Acidic loops beside a partly hydrophobic stretch of β-strands set a binder two tasks: it must cover the nonpolar surface, and it must supply partners for the carboxylates it pulls out of water. That was the problem facing an antibody Fv at this site on the bacterial Immunity protein 51.

The target sequence: MEAYNFETTIKPFFWVASEKTFSVCLNAGTYKPDIFDWRKDEGFEGNGYDWVSLAKVFVNEKRPDIAEEIKFDPEADMFCAYSSNPEKLKEFVLDFKKTCEDELAIQDLFSRAELD

The starting Fv: VH: QVQLVQSGAEVKKPGSSVKVSCKASGYDFGMGSIAWVRQAPGQGLEWMGIIFIGIDYTYYNQRFKGRVTITADESTSTAYMELSSLRSEDTAVYYCARKDPEIQALLYWGQGTLVTVSS VL: DIVMTQTPLSLSVTPGQPASISCRSSQSLGKKKSNIRLHWYLQKPGQSPQLLIYKLSNRASGVPDRFSGSGSGTDFTLKISRVEAEDVGVYYCMQMLQFPRTFGQGTKLEIK

Folding the sequences together gives this model.
Amino acid sequence: MEAYNFETTIKPFFWVASEKTFSVCLNAGTYKPDIFDWRKDEGFEGNGYDWVSLAKVFVNEKRPDIAEEIKFDPEADMFCAYSSNPEKLKEFVLDFKKTCEDELAIQDLFSRAELD
Amino acid sequence: QVQLVQSGAEVKKPGSSVKVSCKASGYDFGMGSIAWVRQAPGQGLEWMGIIFIGIDYTYYNQRFKGRVTITADESTSTAYMELSSLRSEDTAVYYCARKDPEIQALLYWGQGTLVTVSS
Amino acid sequence: DIVMTQTPLSLSVTPGQPASISCRSSQSLGKKKSNIRLHWYLQKPGQSPQLLIYKLSNRASGVPDRFSGSGSGTDFTLKISRVEAEDVGVYYCMQMLQFPRTFGQGTKLEIK
Repeated sequence: MEAYNFETTIKPFFWVASEKTFSVCLNAGTYKPDIFDWRKDEGFEGNGYDWVSLAKVFVNEKRPDIAEEIKFDPEADMFCAYSSNPEKLKEFVLDFKKTCEDELAIQDLFSRAELD
Repeated sequence: QVQLVQSGAEVKKPGSSVKVSCKASGYDFGMGSIAWVRQAPGQGLEWMGIIFIGIDYTYYNQRFKGRVTITADESTSTAYMELSSLRSEDTAVYYCARKDPEIQALLYWGQGTLVTVSS
Repeated sequence: DIVMTQTPLSLSVTPGQPASISCRSSQSLGKKKSNIRLHWYLQKPGQSPQLLIYKLSNRASGVPDRFSGSGSGTDFTLKISRVEAEDVGVYYCMQMLQFPRTFGQGTKLEIK
């Protein structure tokens, strides 16, 4: 029951479980692509690498308590964050999605993102 | 310690199919991806496609989309590439490769599998 | 698709002399050096490709410092300051910005 509510709550991010590690992924381009538009002249295109740039600012500023537990492995159009600690990864994606849906908050964080 | 070990060489007739395996070890196979790259004799490297293992999601180079199928079996830590409707120009060494998550480049390569297509 | 074009396609070098290999992309791979996903591989005779340089200028583990990568935008260069016999093989550049991933045609390096 809780797993069903969690996976629905984090859409369009989706959860991937493995034996030793867990990940949360997003197909870039279908969720809030306009976040990246105002900095496209700097090279931001809204791909998986750009989502990692944004997520790094978020975790380092808003959740430094879990920053060392959250790692990133993007692939062109795929954003991916992973951890061996599923509870911390769940906290990350819930808070990150909530922040992405707050347009003022996410725009402010993105202003400090660096191409990575 | 990461290793990718591929199946042995194959000889095929035109019009048939081949399925090459790539057994992974030394990391959590369910995390990340496996790419397939081929090299015809005396020619350069050609990227064929990729599978993201844990989500069973694939992307195929459009040059091969109608003929290539990439799959994985998590229970055996093995990825597969199947190429159908073989032609003589499909004669090549086929490689599987894995991206290192920290350096973000294809660091780990299988030993290659020679597929020869001849009448 | 991003087309990667290498020059020269073949290079014959006296041991101890420098070598330079050019790679040009059909579109920009990025403005910031640390974000350019351009890699260099060496394929020695009879072997799988091995990573030399990742993300423009970073040497992979175990790669000698006589190898260096540089460039920006669409123009990239691999340099070998002093070629040695073990450097024989085919060199490839590769972009990992977009799918499909694409390689240059390769540059065959031989010893005179």

Every structure here was computed, and every binding outcome was inferred from those models, with nothing measured. Antibody residues carry HC (heavy chain) or LC (light chain) and are numbered sequentially along each chain, while unprefixed residues belong to the target. Each design was built on, and compared with, the best one so far, called the parent sequence.

## Design 1: Both CDR3 loops

HC P101->H + LC L97->V + LC F99->E ranked far worse than the starting sequence. HC P101 had rested against D73 and LC F99 against E75 and A76, while LC L97 only grazed the target. The variant could not be placed reliably, so its contacts offered no explanation.

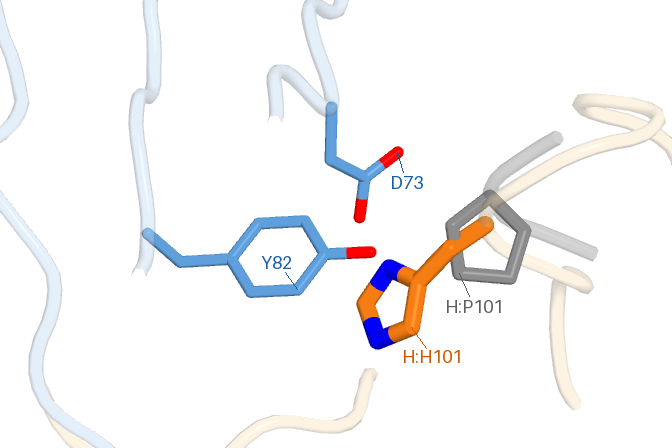
HC P101->H beside D73 and Y82, with the old side chain in gray, the new one in orange and target residues in blue. Each close-up shows one of several predicted models, with close polar atoms joined by dashes; the text counts only contacts that most of the models share.

## Design 2: Across the heavy chain

HC M31->Q + HC Y57->V + HC Q104->Y was predicted to diminish binding sharply. HC M31 had nestled among S18, T21, F22, S23 and Y82, HC Y57 had covered M78, and HC Q104 had hydrogen-bonded to D73. No dependable pose emerged, and the blame could not be divided.

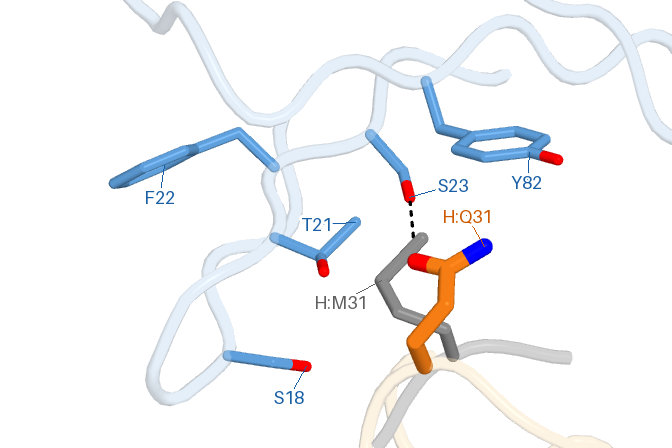
HC M31->Q among S18, T21, F22, S23 and Y82.

## Design 3: Arginine to tyrosine in CDR-L3

LC R101->Y ranked better and became the parent sequence. The arginine had formed a salt bridge with E75 and a hydrogen bond to Y49. Tyrosine instead hydrogen-bonded to E75 and the backbone of A76, and lay against A76. A neutral group that fitted this acidic loop was apparently worth more here than a complementary charge.

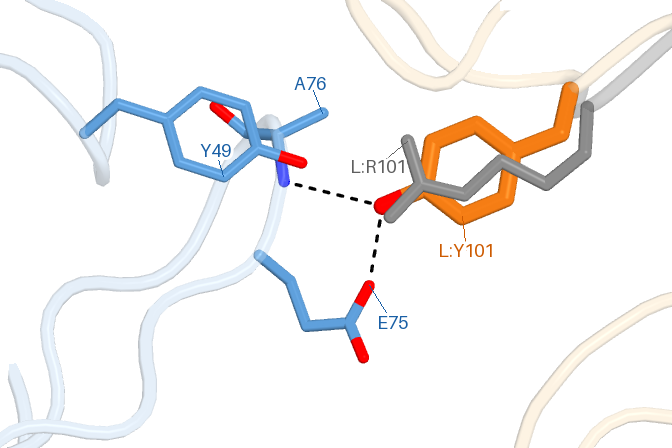
LC R101->Y with Y49, E75 and A76.

## Design 4: Tyrosine to phenylalanine

LC Y101->F gave a poorer predicted binder. Phenylalanine touched E75 and A76 but, lacking the hydroxyl, made neither hydrogen bond. This suggested that tyrosine's polar tip mattered beyond the packing of its ring, and the tyrosine stayed.

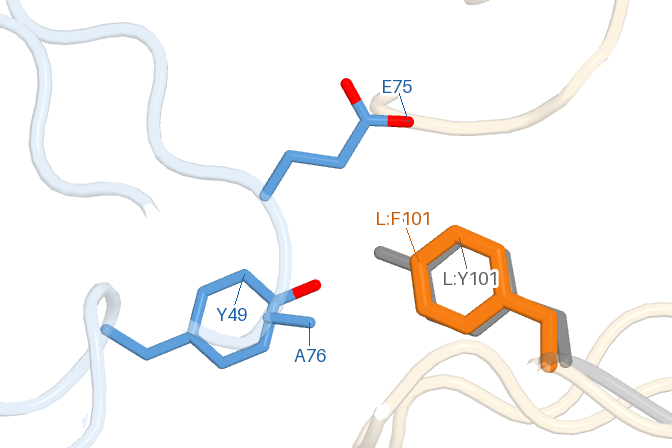
LC Y101->F with Y49, E75 and A76.

## Design 5: Around the acidic loop

With HC S33->T + HC Q104->K + LC F99->A, the design ranked far worse. In the parent sequence, HC S33 hydrogen-bonded to E75, HC Q104 leaned on P74, and LC F99 covered A76 and D77. The new complex was too uncertain to interpret, but adding a positive charge near the acids was not enough to carry this combination.

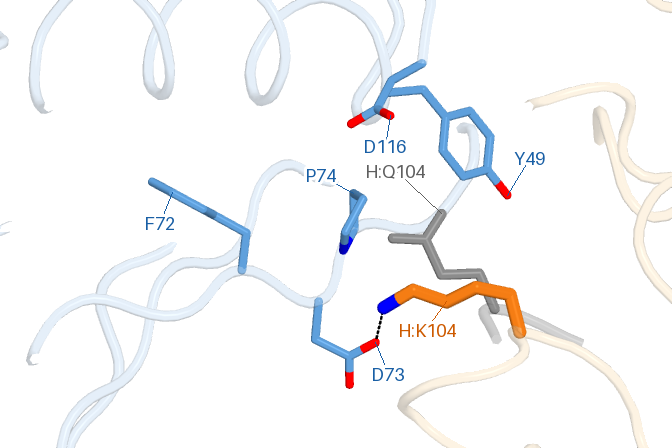
HC Q104->K near Y49, F72, D73, P74 and D116.

## Design 6: A lysine and two rings

HC K99->N + LC F99->Y + LC Y101->L was a much poorer predicted binder. HC K99 had formed salt bridges with D73 and E75 and hydrogen-bonded to the P74 backbone. Asparagine lacks that charge and reach, and leucine cannot reproduce the hydrogen bonds of LC Y101. The loop plausibly lost its polar partners, though there was no trustworthy pose to confirm it.

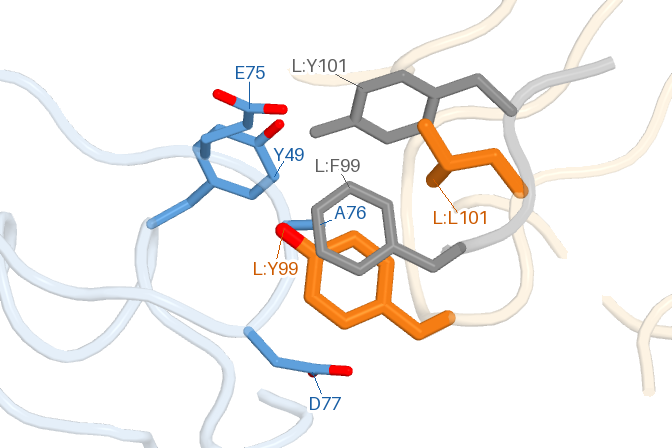
LC F99->Y and LC Y101->L beside Y49, E75, A76 and D77.

## Design 7: Glycine to lysine in CDR-H1

HC G30->K was predicted to boost binding greatly and was carried forward. Glycine had merely brushed S18, whereas lysine lay along V16 and hydrogen-bonded to the backbone of A17. Neighboring HC M31 also gained contact with V16 and A17. Lysine's slender hydrocarbon stem and polar tip probably suited a strand offering both a nonpolar side chain and an accessible backbone.

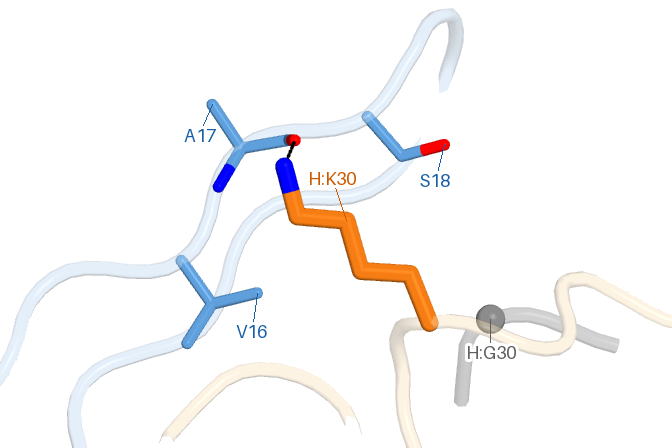
HC G30->K alongside V16, A17 and S18.

## Design 8: Two methionines and a lysine

HC M31->F + HC K99->V + LC M96->S ranked far below the new parent sequence. It put a rigid ring where flexible HC M31 had fitted among residues including V16 and F22, and it removed the charge facing D73 and E75. LC M96 had bonded to Y49 through its own backbone. Either heavy-chain substitution was a plausible culprit, but the binding mode was unresolved.

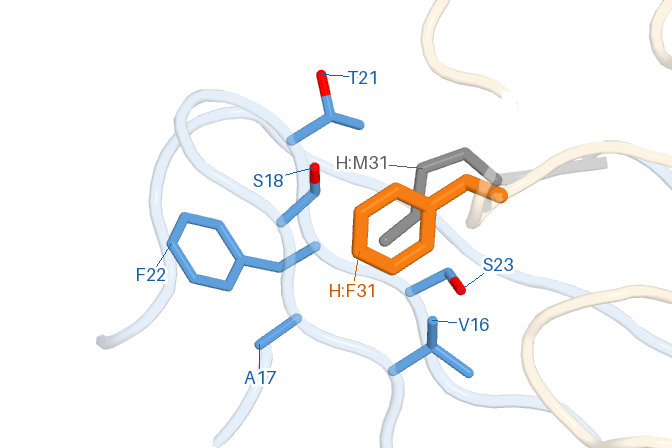
HC M31->F, laid onto the parent sequence's pose, among V16, A17, S18, T21, F22 and S23.

## Design 9: Proline in CDR-H2

HC I53->P left predicted binding essentially unchanged and was not kept. Neither residue made steady contact with the target, and the loop seemed to tolerate proline's restricted backbone.

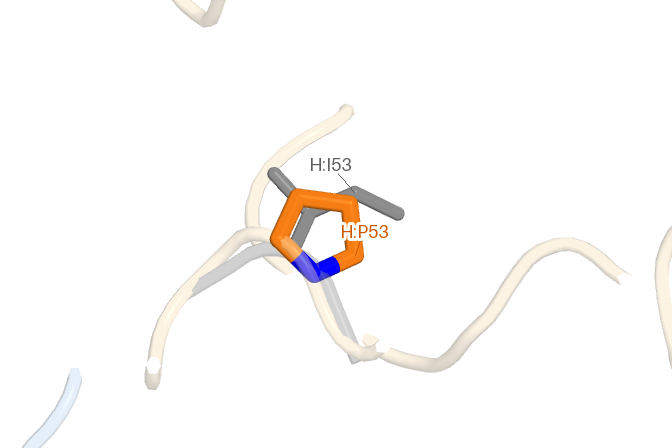
HC I53->P, with no target residue close enough to draw.

## Design 10: Alanine, lysine and isoleucine

HC G54->A + LC R37->K + LC F99->I ranked much worse. The alanine gained packing against V16, but HC K30 lost its own contact there. LC K37 still met Y49 and the D116 backbone, without arginine's salt bridge to D116, and LC I99 retained A76 and D77 but not E75. These small losses may have added up, even though every charge was conserved.

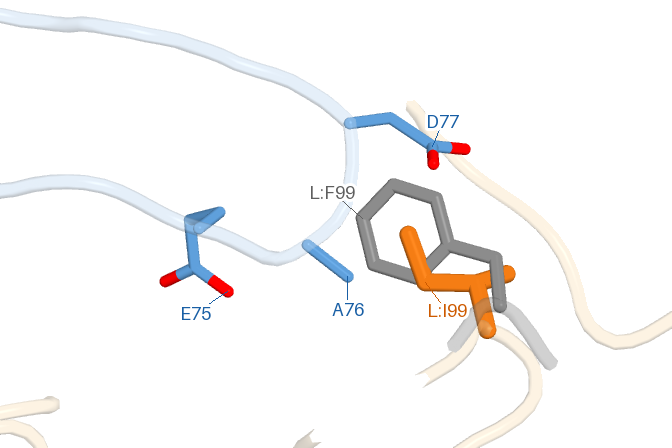
LC F99->I next to E75, A76 and D77.

## Design 11: CDR-H2, CDR-H3 and CDR-L3

HC Y57->I + HC P101->R + LC M96->S made a better predicted binder, and all three substitutions entered the parent sequence. Where proline had simply touched D73, HC R101 added a salt bridge to it, a hydrogen bond to S23 and packing against Y82. HC I57 kept M78 and traded N27 for hydrophobic F14. LC S96 preserved the backbone hydrogen bond to Y49. The arginine offered the most obvious chemical gain, but it was never tested alone.

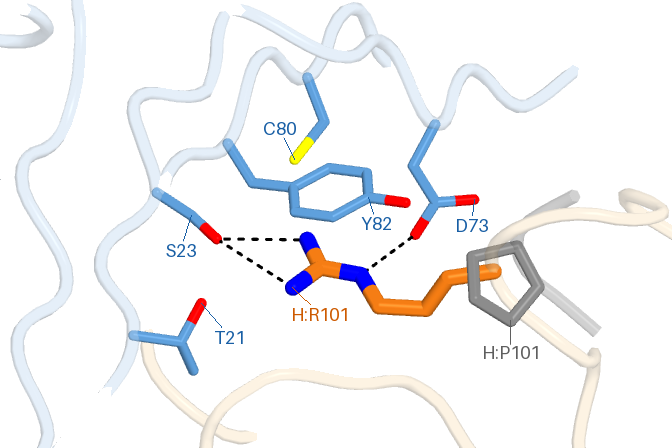
HC P101->R with T21, S23, D73, C80 and Y82.

## Design 12: Two lysines and a leucine

Predicted binding fell steeply with HC K99->V + LC K33->N + LC L97->V. LC K33 had rested on L115 and LC L97 on Y49, and no credible pose showed what replaced those contacts. As in designs 6 and 8, the lysine spanning D73 and E75 was gone, which made its loss the leading suspect.

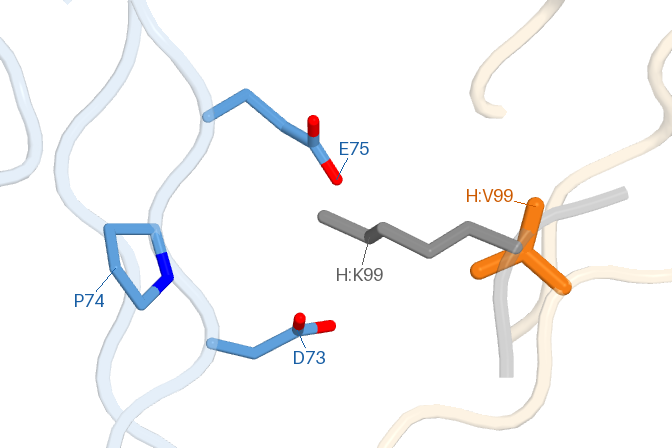
HC K99->V facing D73, P74 and E75.

## Design 13: Ring to amide in CDR-L3

LC F99->N ranked about level with the parent sequence, which stayed in place. Packing against A76 and D77 gave way to a hydrogen bond with D77, apparently an even trade. An aromatic ring therefore seemed dispensable here.

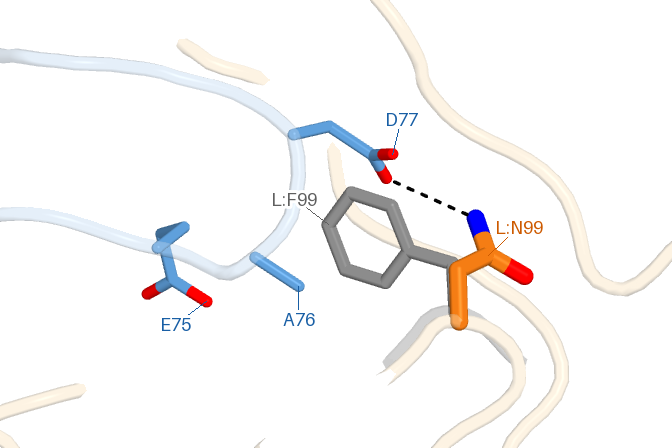
LC F99->N next to E75, A76 and D77.

## Design 14: Lysine to tyrosine in CDR-L1

LC K32->Y made little difference to the ranking and was not adopted. Both side chains only skimmed L115, which probably left their chemistry little to act on.

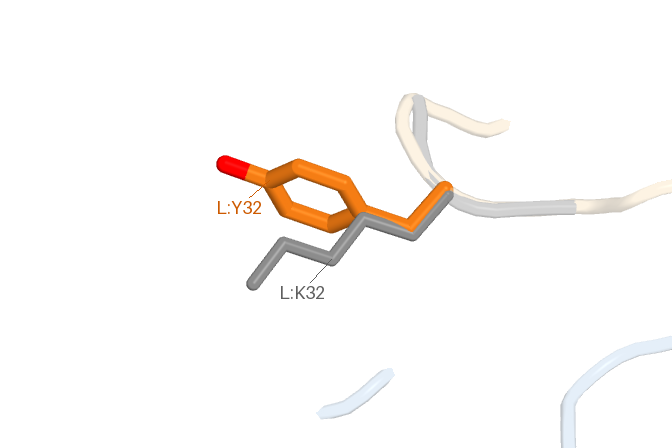
LC K32->Y, with no target residue near enough to show.

## Design 15: Tryptophan in CDR-H1

HC K30->W was predicted to diminish binding severely. Tryptophan kept the hydrogen bond to the A17 backbone but settled against A17 and S18 instead of V16. Meanwhile, HC M31 lost F22 and S23, and HC F52 lost M78. The broad ring seemed to disturb packing that the slim lysine had allowed.

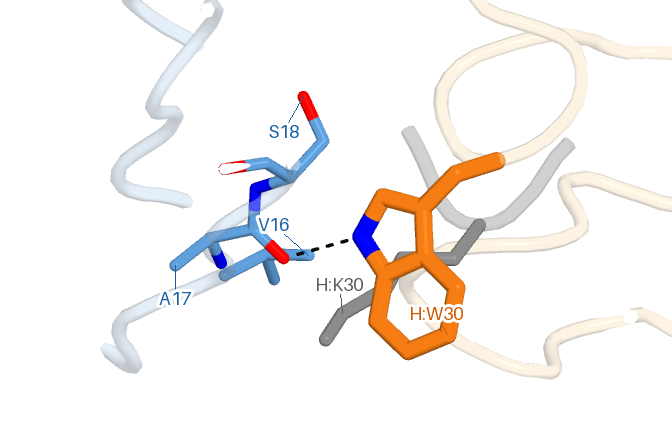
HC K30->W alongside V16, A17 and S18.

## Design 16: One arginine in, one out

HC Y59->R + LC R37->L + LC S96->T ranked worse. HC R59 kept a hydrogen bond to N27 and exchanged one with the D77 backbone for a salt bridge to D77. LC L37 and LC T96 still met Y49, but the salt bridge to D116 vanished, as did hydrogen bonds from LC S34 to L115 and LC Q98 to E45. The light-chain losses may have outweighed the new ion pair.

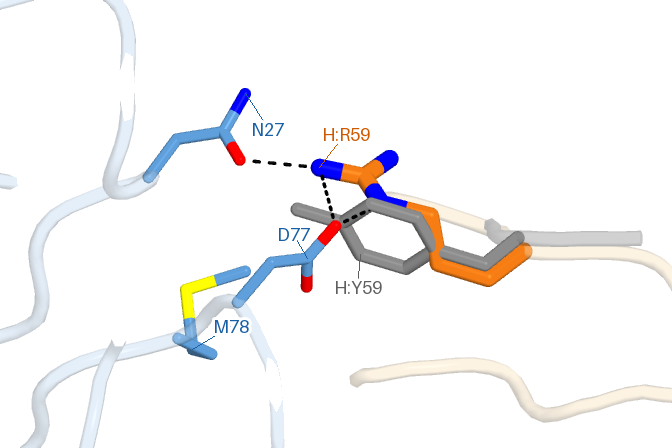
HC Y59->R near N27, D77 and M78.

## What the predictions favored

Design 11 was the best overall and ranked far better than the start, carrying HC G30->K + HC Y57->I + HC P101->R + LC M96->S + LC R101->Y.

Its sequence: VH: QVQLVQSGAEVKKPGSSVKVSCKASGYDFKMGSIAWVRQAPGQGLEWMGIIFIGIDITYYNQRFKGRVTITADESTSTAYMELSSLRSEDTAVYYCARKDREIQALLYWGQGTLVTVSS VL: DIVMTQTPLSLSVTPGQPASISCRSSQSLGKKKSNIRLHWYLQKPGQSPQLLIYKLSNRASGVPDRFSGSGSGTDFTLKISRVEAEDVGVYYCMQSLQFPYTFGQGTKLEIK

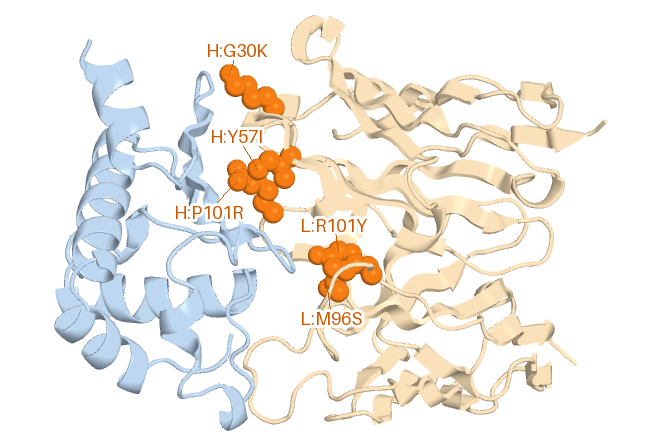
The whole final complex, with the target in pale blue, the binder in pale orange and side chains that differ from the start as orange spheres.

At the acidic loop, the predictions favored well-placed polar partners: lysine at HC 99 for D73 and E75, arginine at HC 101 for D73, and tyrosine at LC 101 for E75 and the A76 backbone. Arginine at LC 37 paired with D116 nearby. Of these preferences, only the tyrosine was isolated by single substitutions.

Over the strands, they favored slender or aliphatic side chains. The clearest case was lysine at HC 30, against V16 and A17, accompanied by methionine at HC 31 and isoleucines at HC 55 and HC 57 over F14 and M78. HC 53, LC 32 and LC 99 each tolerated the one substitution tried there alone.

The predictions argued against glycine or a bulky ring at HC 30, against losing the hydroxyl at LC 101 and, less directly, against giving up the salt bridges of HC K99 and LC R37. Even on this acidic surface, a positive charge appeared to help only where the side chain also fitted.